Interviewer: What is the target?

Designer: A DUF4351 domain-containing protein from Chroococcales, possibly just one domain of it. The site is mostly helical, mixing hydrophobic side chains with acidic and basic ones.

Interviewer: The target sequence is MRTFYPMSNHLQYQRLSQSQQEKMSALSDALSSVLNYGEEGLLIAIQILNNEKGQMRLSAYDLLWEKLDDIGKKKLIKLLLKS

The starting binder is an antibody Fv: VH: QVQLQQSGPGLVKPSGTLSLTCAVSGASIADHGGWSWVRQSPGRGLEWIGGIKHGGNIKYSPSLKSRVTMSVDQPKNQFSLHLTSVTAADTAVYYCARLGFSSSYWGQGTLVTVSS VL: DIQLTQSPSSLSVSVGDRVTITCRASQADENFIAWYQQKPGKAPKLLLYAYPKLASGVPSRFSGSGSGTDFTLTISSLQPEDFATYYCQHQISLNFFGGGTKVEIK

A model of the two together, with the target as the first chain:
Amino acid sequence: MRTFYPMSNHLQYQRLSQSQQEKMSALSDALSSVLNYGEEGLLIAIQILNNEKGQMRLSAYDLLWEKLDDIGKKKLIKLLLKS
Amino acid sequence: QVQLQQSGPGLVKPSGTLSLTCAVSGASIADHGGWSWVRQSPGRGLEWIGGIKHGGNIKYSPSLKSRVTMSVDQPKNQFSLHLTSVTAADTAVYYCARLGFSSSYWGQGTLVTVSS
Amino acid sequence: DIQLTQSPSSLSVSVGDRVTITCRASQADENFIAWYQQKPGKAPKLLLYAYPKLASGVPSRFSGSGSGTDFTLTISSLQPEDFATYYCQHQISLNFFGGGTKVEIK
């Protein structure tokens, strides 16, 4: 379930892994959808992930990393370094 | 919280097969990548053995590729290492790990000794 | 294959010292480096990723820099808990580690 954009307030549950797993699954689906659009999709993916905070944001960047091929990984790092 | 628990024998005879298993809790192996085996010989540094990419593709260190196999048991949420034709040079502490971009999680380590 | 060479192999330093550890990649392009800390008897811990970014919970006295083939880890003022061995690691494709740098408190 990708509900972070409208329902982000539930991110406060550190010990409740079920809700976090559902949110990660929704993020995974959203990332897969936007990554089909090359570098523009990657920029959108970064915007989606920058709405996350704390440990969830780190986990979301790990997920993005895992979906990228080597070329995409290099682009991600270059984009993060320019910011 | 992702946790990795290792199991497998700590003693293997020369020319035998080293087999270790890593049980994962707090995350599904199928949903992530970076599931890896790393070893550390006594007095030596860390050596990456291989890793499972998101989607299931497996990469191996070229120096070990001819002798190593990694696999996933999805129902049990476990991944395993098999290293064949072992010699004393394969004596090491073996770690399973999830090597992410911005995070890492490690098993407790298993000393495996190759000895007659 | 990319090889990572760390220097020095060991350091003997005092609390409060500025410590610099280097990692050199064998190929000039497309190097993206993480740094790990390992204390005796423990699994390695991620310290820096994408070479300047701090992992969760890592103190700001740790910093990273570099480009091309040469990367550094700096500890601005060494603390007693920083005694450890430090490893660089390539983050893309094959996750090779450097040979390690042992930091010993004098």

How should I read the positions and results?

Designer: Numbering is sequential along each chain, not an antibody scheme. Binder residues are labelled heavy or light, and the others are the target's. All structures and binding effects are computed, not measured. Each mutant is built on the best design so far, the incumbent, and compared with it.

Interviewer: What does light p.Phe32Glu do?

Designer: The prediction is about level. In CDR-L1, light Phe32 rests against Lys74 and Ile77. Glutamate keeps only Ile77, and light Glu30 loses its salt bridge to Lys74. Neither the ring nor that bridge seems essential, and the starting design stays.

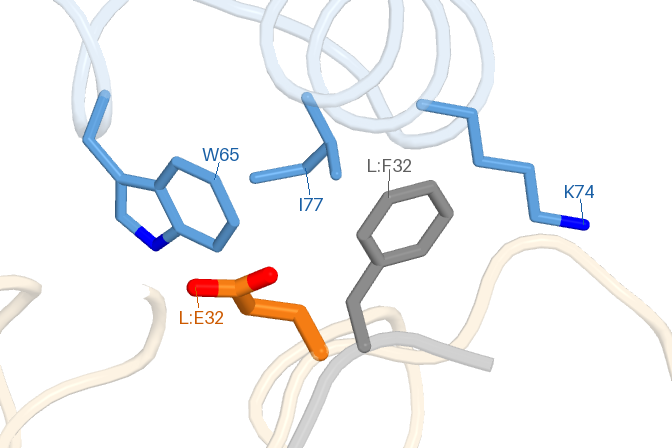
Light p.Phe32Glu beside target Trp65, Lys74 and Ile77, with the old side chain gray, the new one orange and target residues blue. Dashes in these pictures mark polar contacts in a single prediction; only those that persist from model to model count as bonds in the text.

Interviewer: And heavy p.His32Phe + light p.Pro52Val?

Designer: The pair is predicted to be harmless, but no help. In CDR-H1, phenylalanine keeps the histidine's contact with Glu66 and adds Leu63. In CDR-L2, valine grazes Leu81, where proline makes no consistent contact. The light Glu30 bridge to Lys74 goes again, perhaps offsetting the extra hydrophobic contact.

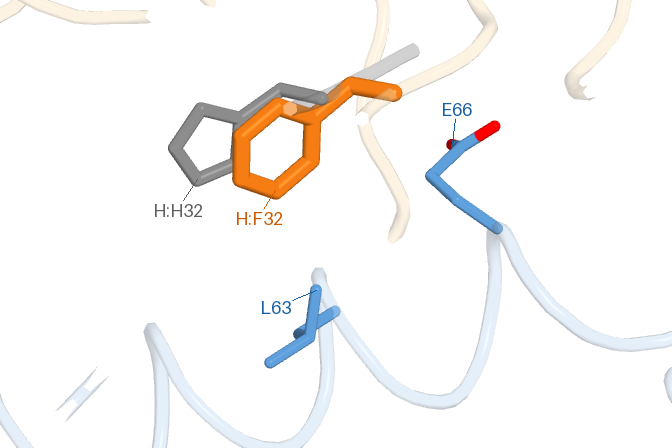
Heavy p.His32Phe with target Leu63 and Glu66.

Interviewer: How about light p.Ile92Trp?

Designer: It is a poorer predicted binder. Light Ile92, in CDR-L3, nestles among Trp65, Asp70, Lys73 and Lys74. With tryptophan, the binder can't be placed reliably on the target. I infer that the space suits a compact hydrophobic side chain better than a broad double ring.

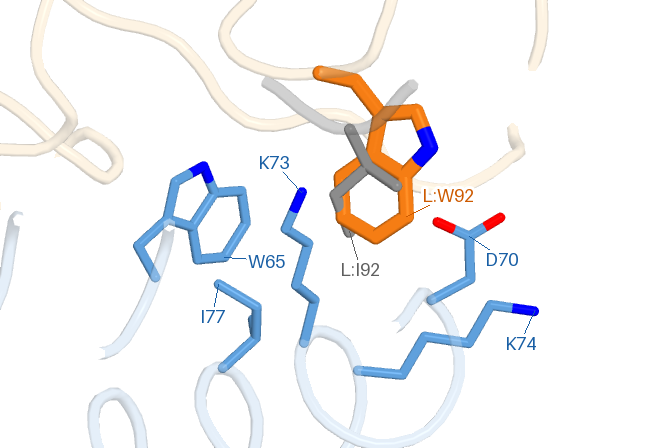
Light p.Ile92Trp with target Trp65, Asp70, Lys73, Lys74 and Ile77.

Interviewer: What happens next door with light p.Ser93Glu?

Designer: It scores about the same as the incumbent. Serine only brushes Asp70, and glutamate finds no lasting partner. An acid near Asp70 could be repelled, but this one may simply face solvent.

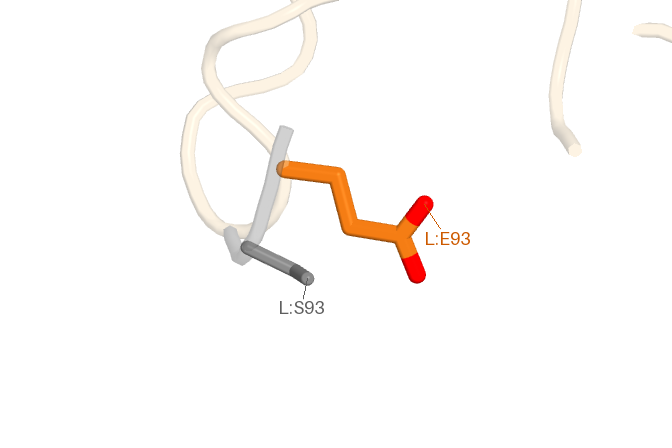
Light p.Ser93Glu, with the old binder laid onto the new pose and no target residue close enough to draw.

Interviewer: What about light p.Glu30Leu + light p.Ser93Leu?

Designer: That mutant comes out far behind in the prediction. Light Glu30, in CDR-L1, lies against Lys74 and pairs with its charge, which leucine cannot do, while the other leucine replaces the serine near Asp70. No dependable complex emerges. Greasy groups may suit this charged patch badly, but I can't blame either mutation alone, and other mutants lose that salt bridge harmlessly.

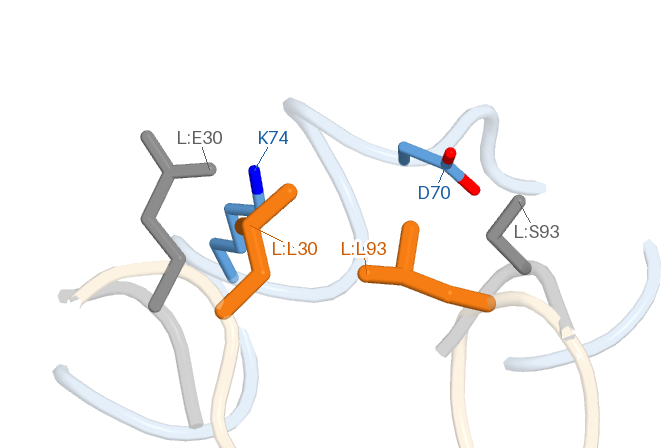
Light p.Glu30Leu + light p.Ser93Leu laid onto the earlier design's pose, with target Asp70 and Lys74.

Interviewer: And light p.Glu30Asp?

Designer: Predicted binding is essentially unchanged. The shorter acid still touches Lys74, but its salt bridge moves to Lys78. Having neighbouring lysines apparently gives it a choice of partner. The starting design remains the incumbent.

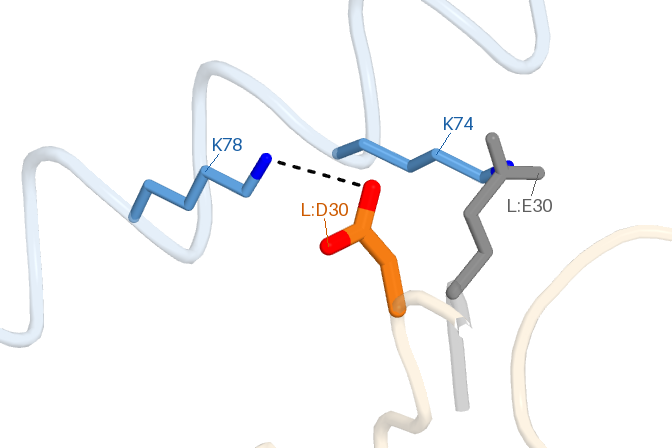
Light p.Glu30Asp with target Lys74 and Lys78.

Interviewer: How does light p.Ser93Gly fare?

Designer: It comes out ahead in the prediction and becomes the incumbent. Glycine skims Asp70 just as serine does, so the contacts don't explain the gain. Its backbone freedom might help CDR-L3 settle around light Ile92, but that is conjecture.

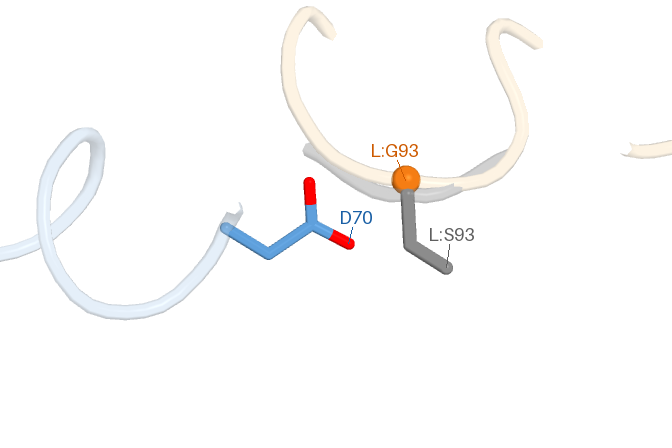
Light p.Ser93Gly near target Asp70, with the old binder laid onto the new pose.

Interviewer: What comes of light p.Phe32Trp?

Designer: The mutation is predicted to be harmful. Tryptophan keeps Ile77 but trades Lys74 for Leu81, and the binder repositions. Heavy Phe101 gains packing against Asp62, while light Tyr51 loses Leu81. The larger ring may displace a neighbour instead of filling empty space.

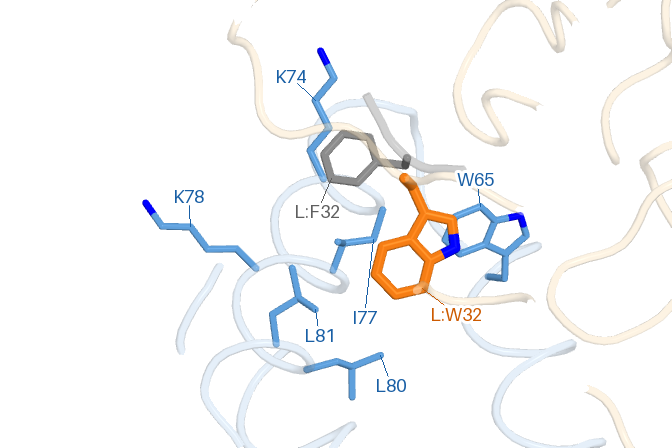
Light p.Phe32Trp with target Trp65, Lys74, Ile77, Lys78, Leu80 and Leu81.

Interviewer: And heavy p.Phe101Tyr + light p.Ile92Asp?

Designer: This is expected to be a much weaker binder. Heavy Phe101, in CDR-H3, sits against Tyr61, Trp65, Ile77 and Leu80, with its backbone hydrogen-bonded to Asp62. Light Ile92 also leans on Trp65. The mutant has no trustworthy docking arrangement. Burying a hydroxyl and putting an acid beside Asp70 could both be costly, though their effects can't be separated.

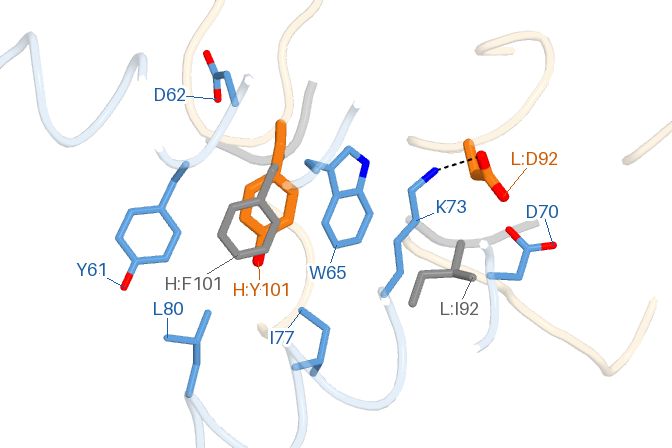
Heavy p.Phe101Tyr + light p.Ile92Asp with target Tyr61, Asp62, Trp65, Asp70, Lys73, Ile77 and Leu80.

Interviewer: What does light p.Phe32Glu do now that light Gly93 is present?

Designer: Again it scores level with the incumbent. This time glutamate forms a salt bridge with Lys74 while keeping Ile77. The binder moves, bringing light Lys53 against Leu80. The position seems to accept either a ring or an acid along the lysine, with tryptophan's bulk the likelier problem.

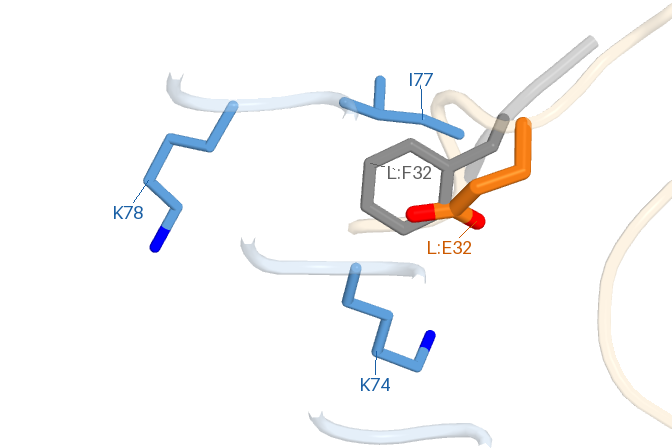
Light p.Phe32Glu with target Lys74, Ile77 and Lys78.

Interviewer: How about heavy p.Phe101Leu + light p.Tyr51Ala?

Designer: Together they are predicted to be harmless, and the incumbent stays. Leucine keeps Trp65, Ile77 and the backbone hydrogen bond to Asp62, but gives up Tyr61 and Leu80. Alanine, in CDR-L2, loses the tyrosine's contact with Leu81. As the binder resettles, heavy Ser102 loses its hydrogen bond to the Leu58 backbone. I infer that covering Trp65 and Ile77 matters more than having a ring.

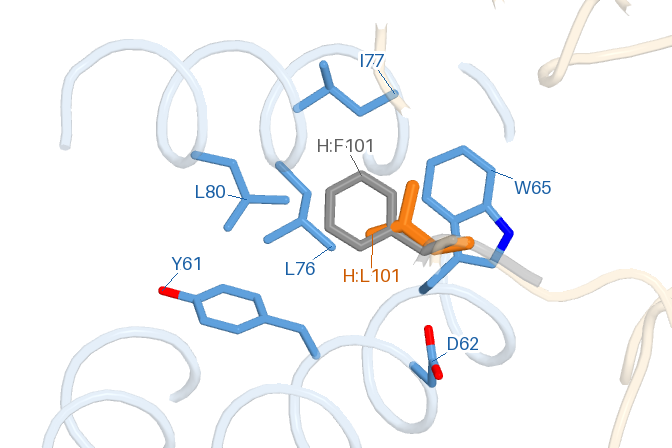
Heavy p.Phe101Leu with target Tyr61, Asp62, Trp65, Leu76, Ile77 and Leu80.

Interviewer: And heavy p.His32Arg?

Designer: It is neither ahead nor behind in the prediction. The incumbent's histidine hardly reaches Glu66. Arginine forms a salt bridge with it and lies against Leu63 too, with some movement of the binder. An exposed charge pair may gain little over its interactions with water, so it isn't kept.

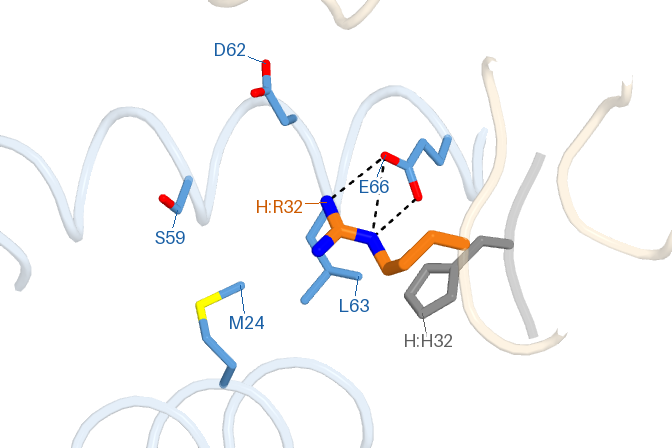
Heavy p.His32Arg with target Met24, Ser59, Asp62, Leu63 and Glu66.

Interviewer: What about light p.Pro52Trp?

Designer: It scores far below the incumbent, where light Pro52 now rests against Leu81. With tryptophan, the placement of the binder becomes too uncertain to read contacts from. A wide, rigid ring may not fit against the end of this helix, whereas valine was tolerated in a paired mutant.

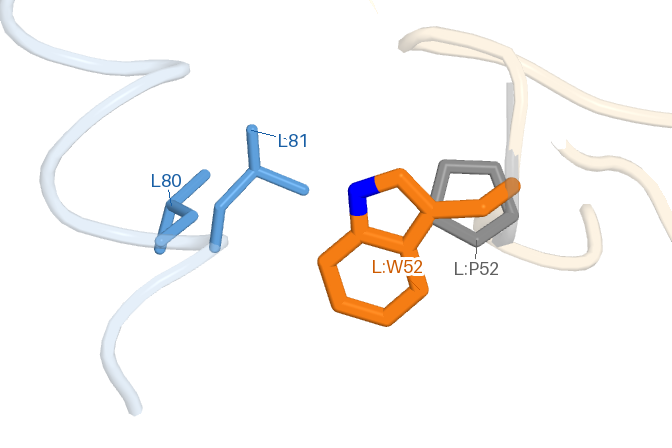
Light p.Pro52Trp with target Leu80 and Leu81.

Interviewer: What does heavy p.Ser102Thr do?

Designer: It is a better predicted binder and takes over as incumbent. In CDR-H3, serine hydrogen-bonds to the Leu58 backbone and engages Asp62 through both side chain and backbone. Threonine preserves all of that and adds packing against Leu58. Its extra methyl group probably supplies hydrophobic contact without sacrificing the hydroxyl.

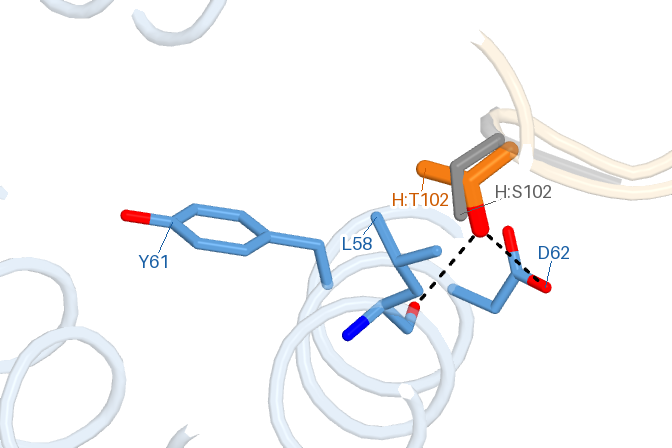
Heavy p.Ser102Thr with target Leu58, Tyr61 and Asp62.

Interviewer: And heavy p.Gly100Leu + light p.Pro52Arg?

Designer: The pair is predicted to be helpful, and both are carried forward. In CDR-H3, glycine scarcely meets Asp62, whereas leucine lies against Asp62 and Glu66. Arginine keeps proline's contact with Leu81 and adds a hydrogen bond to its backbone. Elsewhere, heavy His54 moves from Glu66 to Lys67, Leu68 and Asp69, and light Glu30 loses its contact with Lys74 and a salt bridge to Lys78. Leucine may fill a gap, and flexible arginine may fit where tryptophan apparently cannot, but neither gets sole credit.

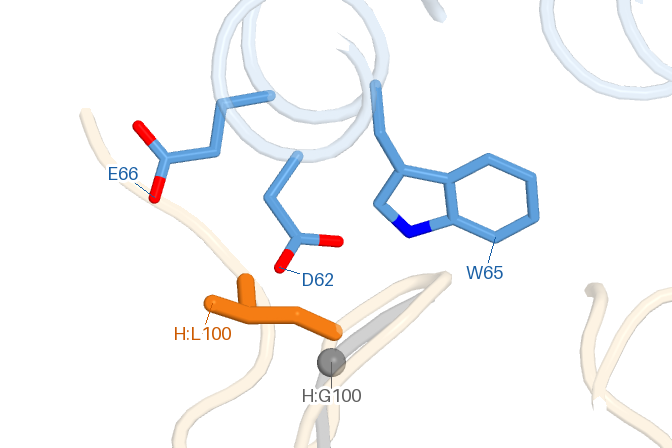
Heavy p.Gly100Leu with target Asp62, Trp65 and Glu66.

Interviewer: Which design is best overall?

Designer: That one, combining heavy p.Gly100Leu + heavy p.Ser102Thr + light p.Pro52Arg + light p.Ser93Gly. It is expected to be a much stronger binder than the start, and its interface is modelled with confidence.

Its sequence is VH: QVQLQQSGPGLVKPSGTLSLTCAVSGASIADHGGWSWVRQSPGRGLEWIGGIKHGGNIKYSPSLKSRVTMSVDQPKNQFSLHLTSVTAADTAVYYCARLLFTSSYWGQGTLVTVSS VL: DIQLTQSPSSLSVSVGDRVTITCRASQADENFIAWYQQKPGKAPKLLLYAYRKLASGVPSRFSGSGSGTDFTLTISSLQPEDFATYYCQHQIGLNFFGGGTKVEIK

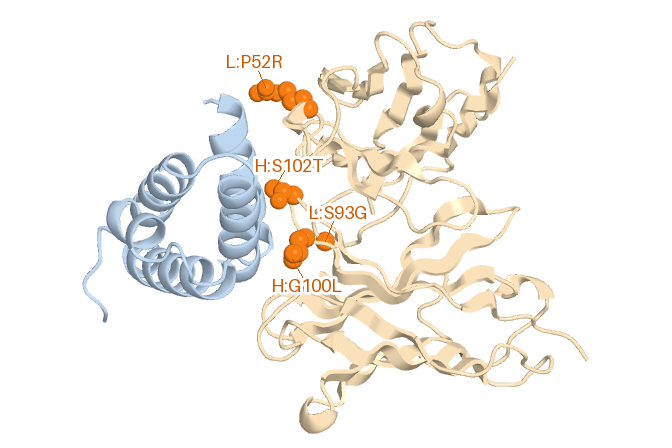
The whole final complex, with the target pale blue, the binder pale orange and side chains that differ from the start as orange spheres.

Interviewer: So what does this target want from a binder?

Designer: The predictions favor hydrophobic cover over Trp65 and Ile77, supplied by heavy Phe101 and light Ile92, with light Phe32 alongside. Leucine at heavy 101 and glutamate at light 32 also appear acceptable.

They favor hydrogen-bond donors around Asp62, from heavy Thr102, heavy Ser103 and the heavy Phe101 backbone, with threonine also covering Leu58. In the best design, heavy Arg98 pairs with Glu66 and heavy Lys59 with Asp70, although adding a salt bridge at heavy 32 brings no predicted gain. Glycine is preferred at light 93, and leucine at heavy 100 with arginine at light 52 is favored as a pair.

They argue against tryptophan at light 32, 52 or 92, against leucines at light 30 and 93 together, and against combining tyrosine at heavy 101 with aspartate at light 92.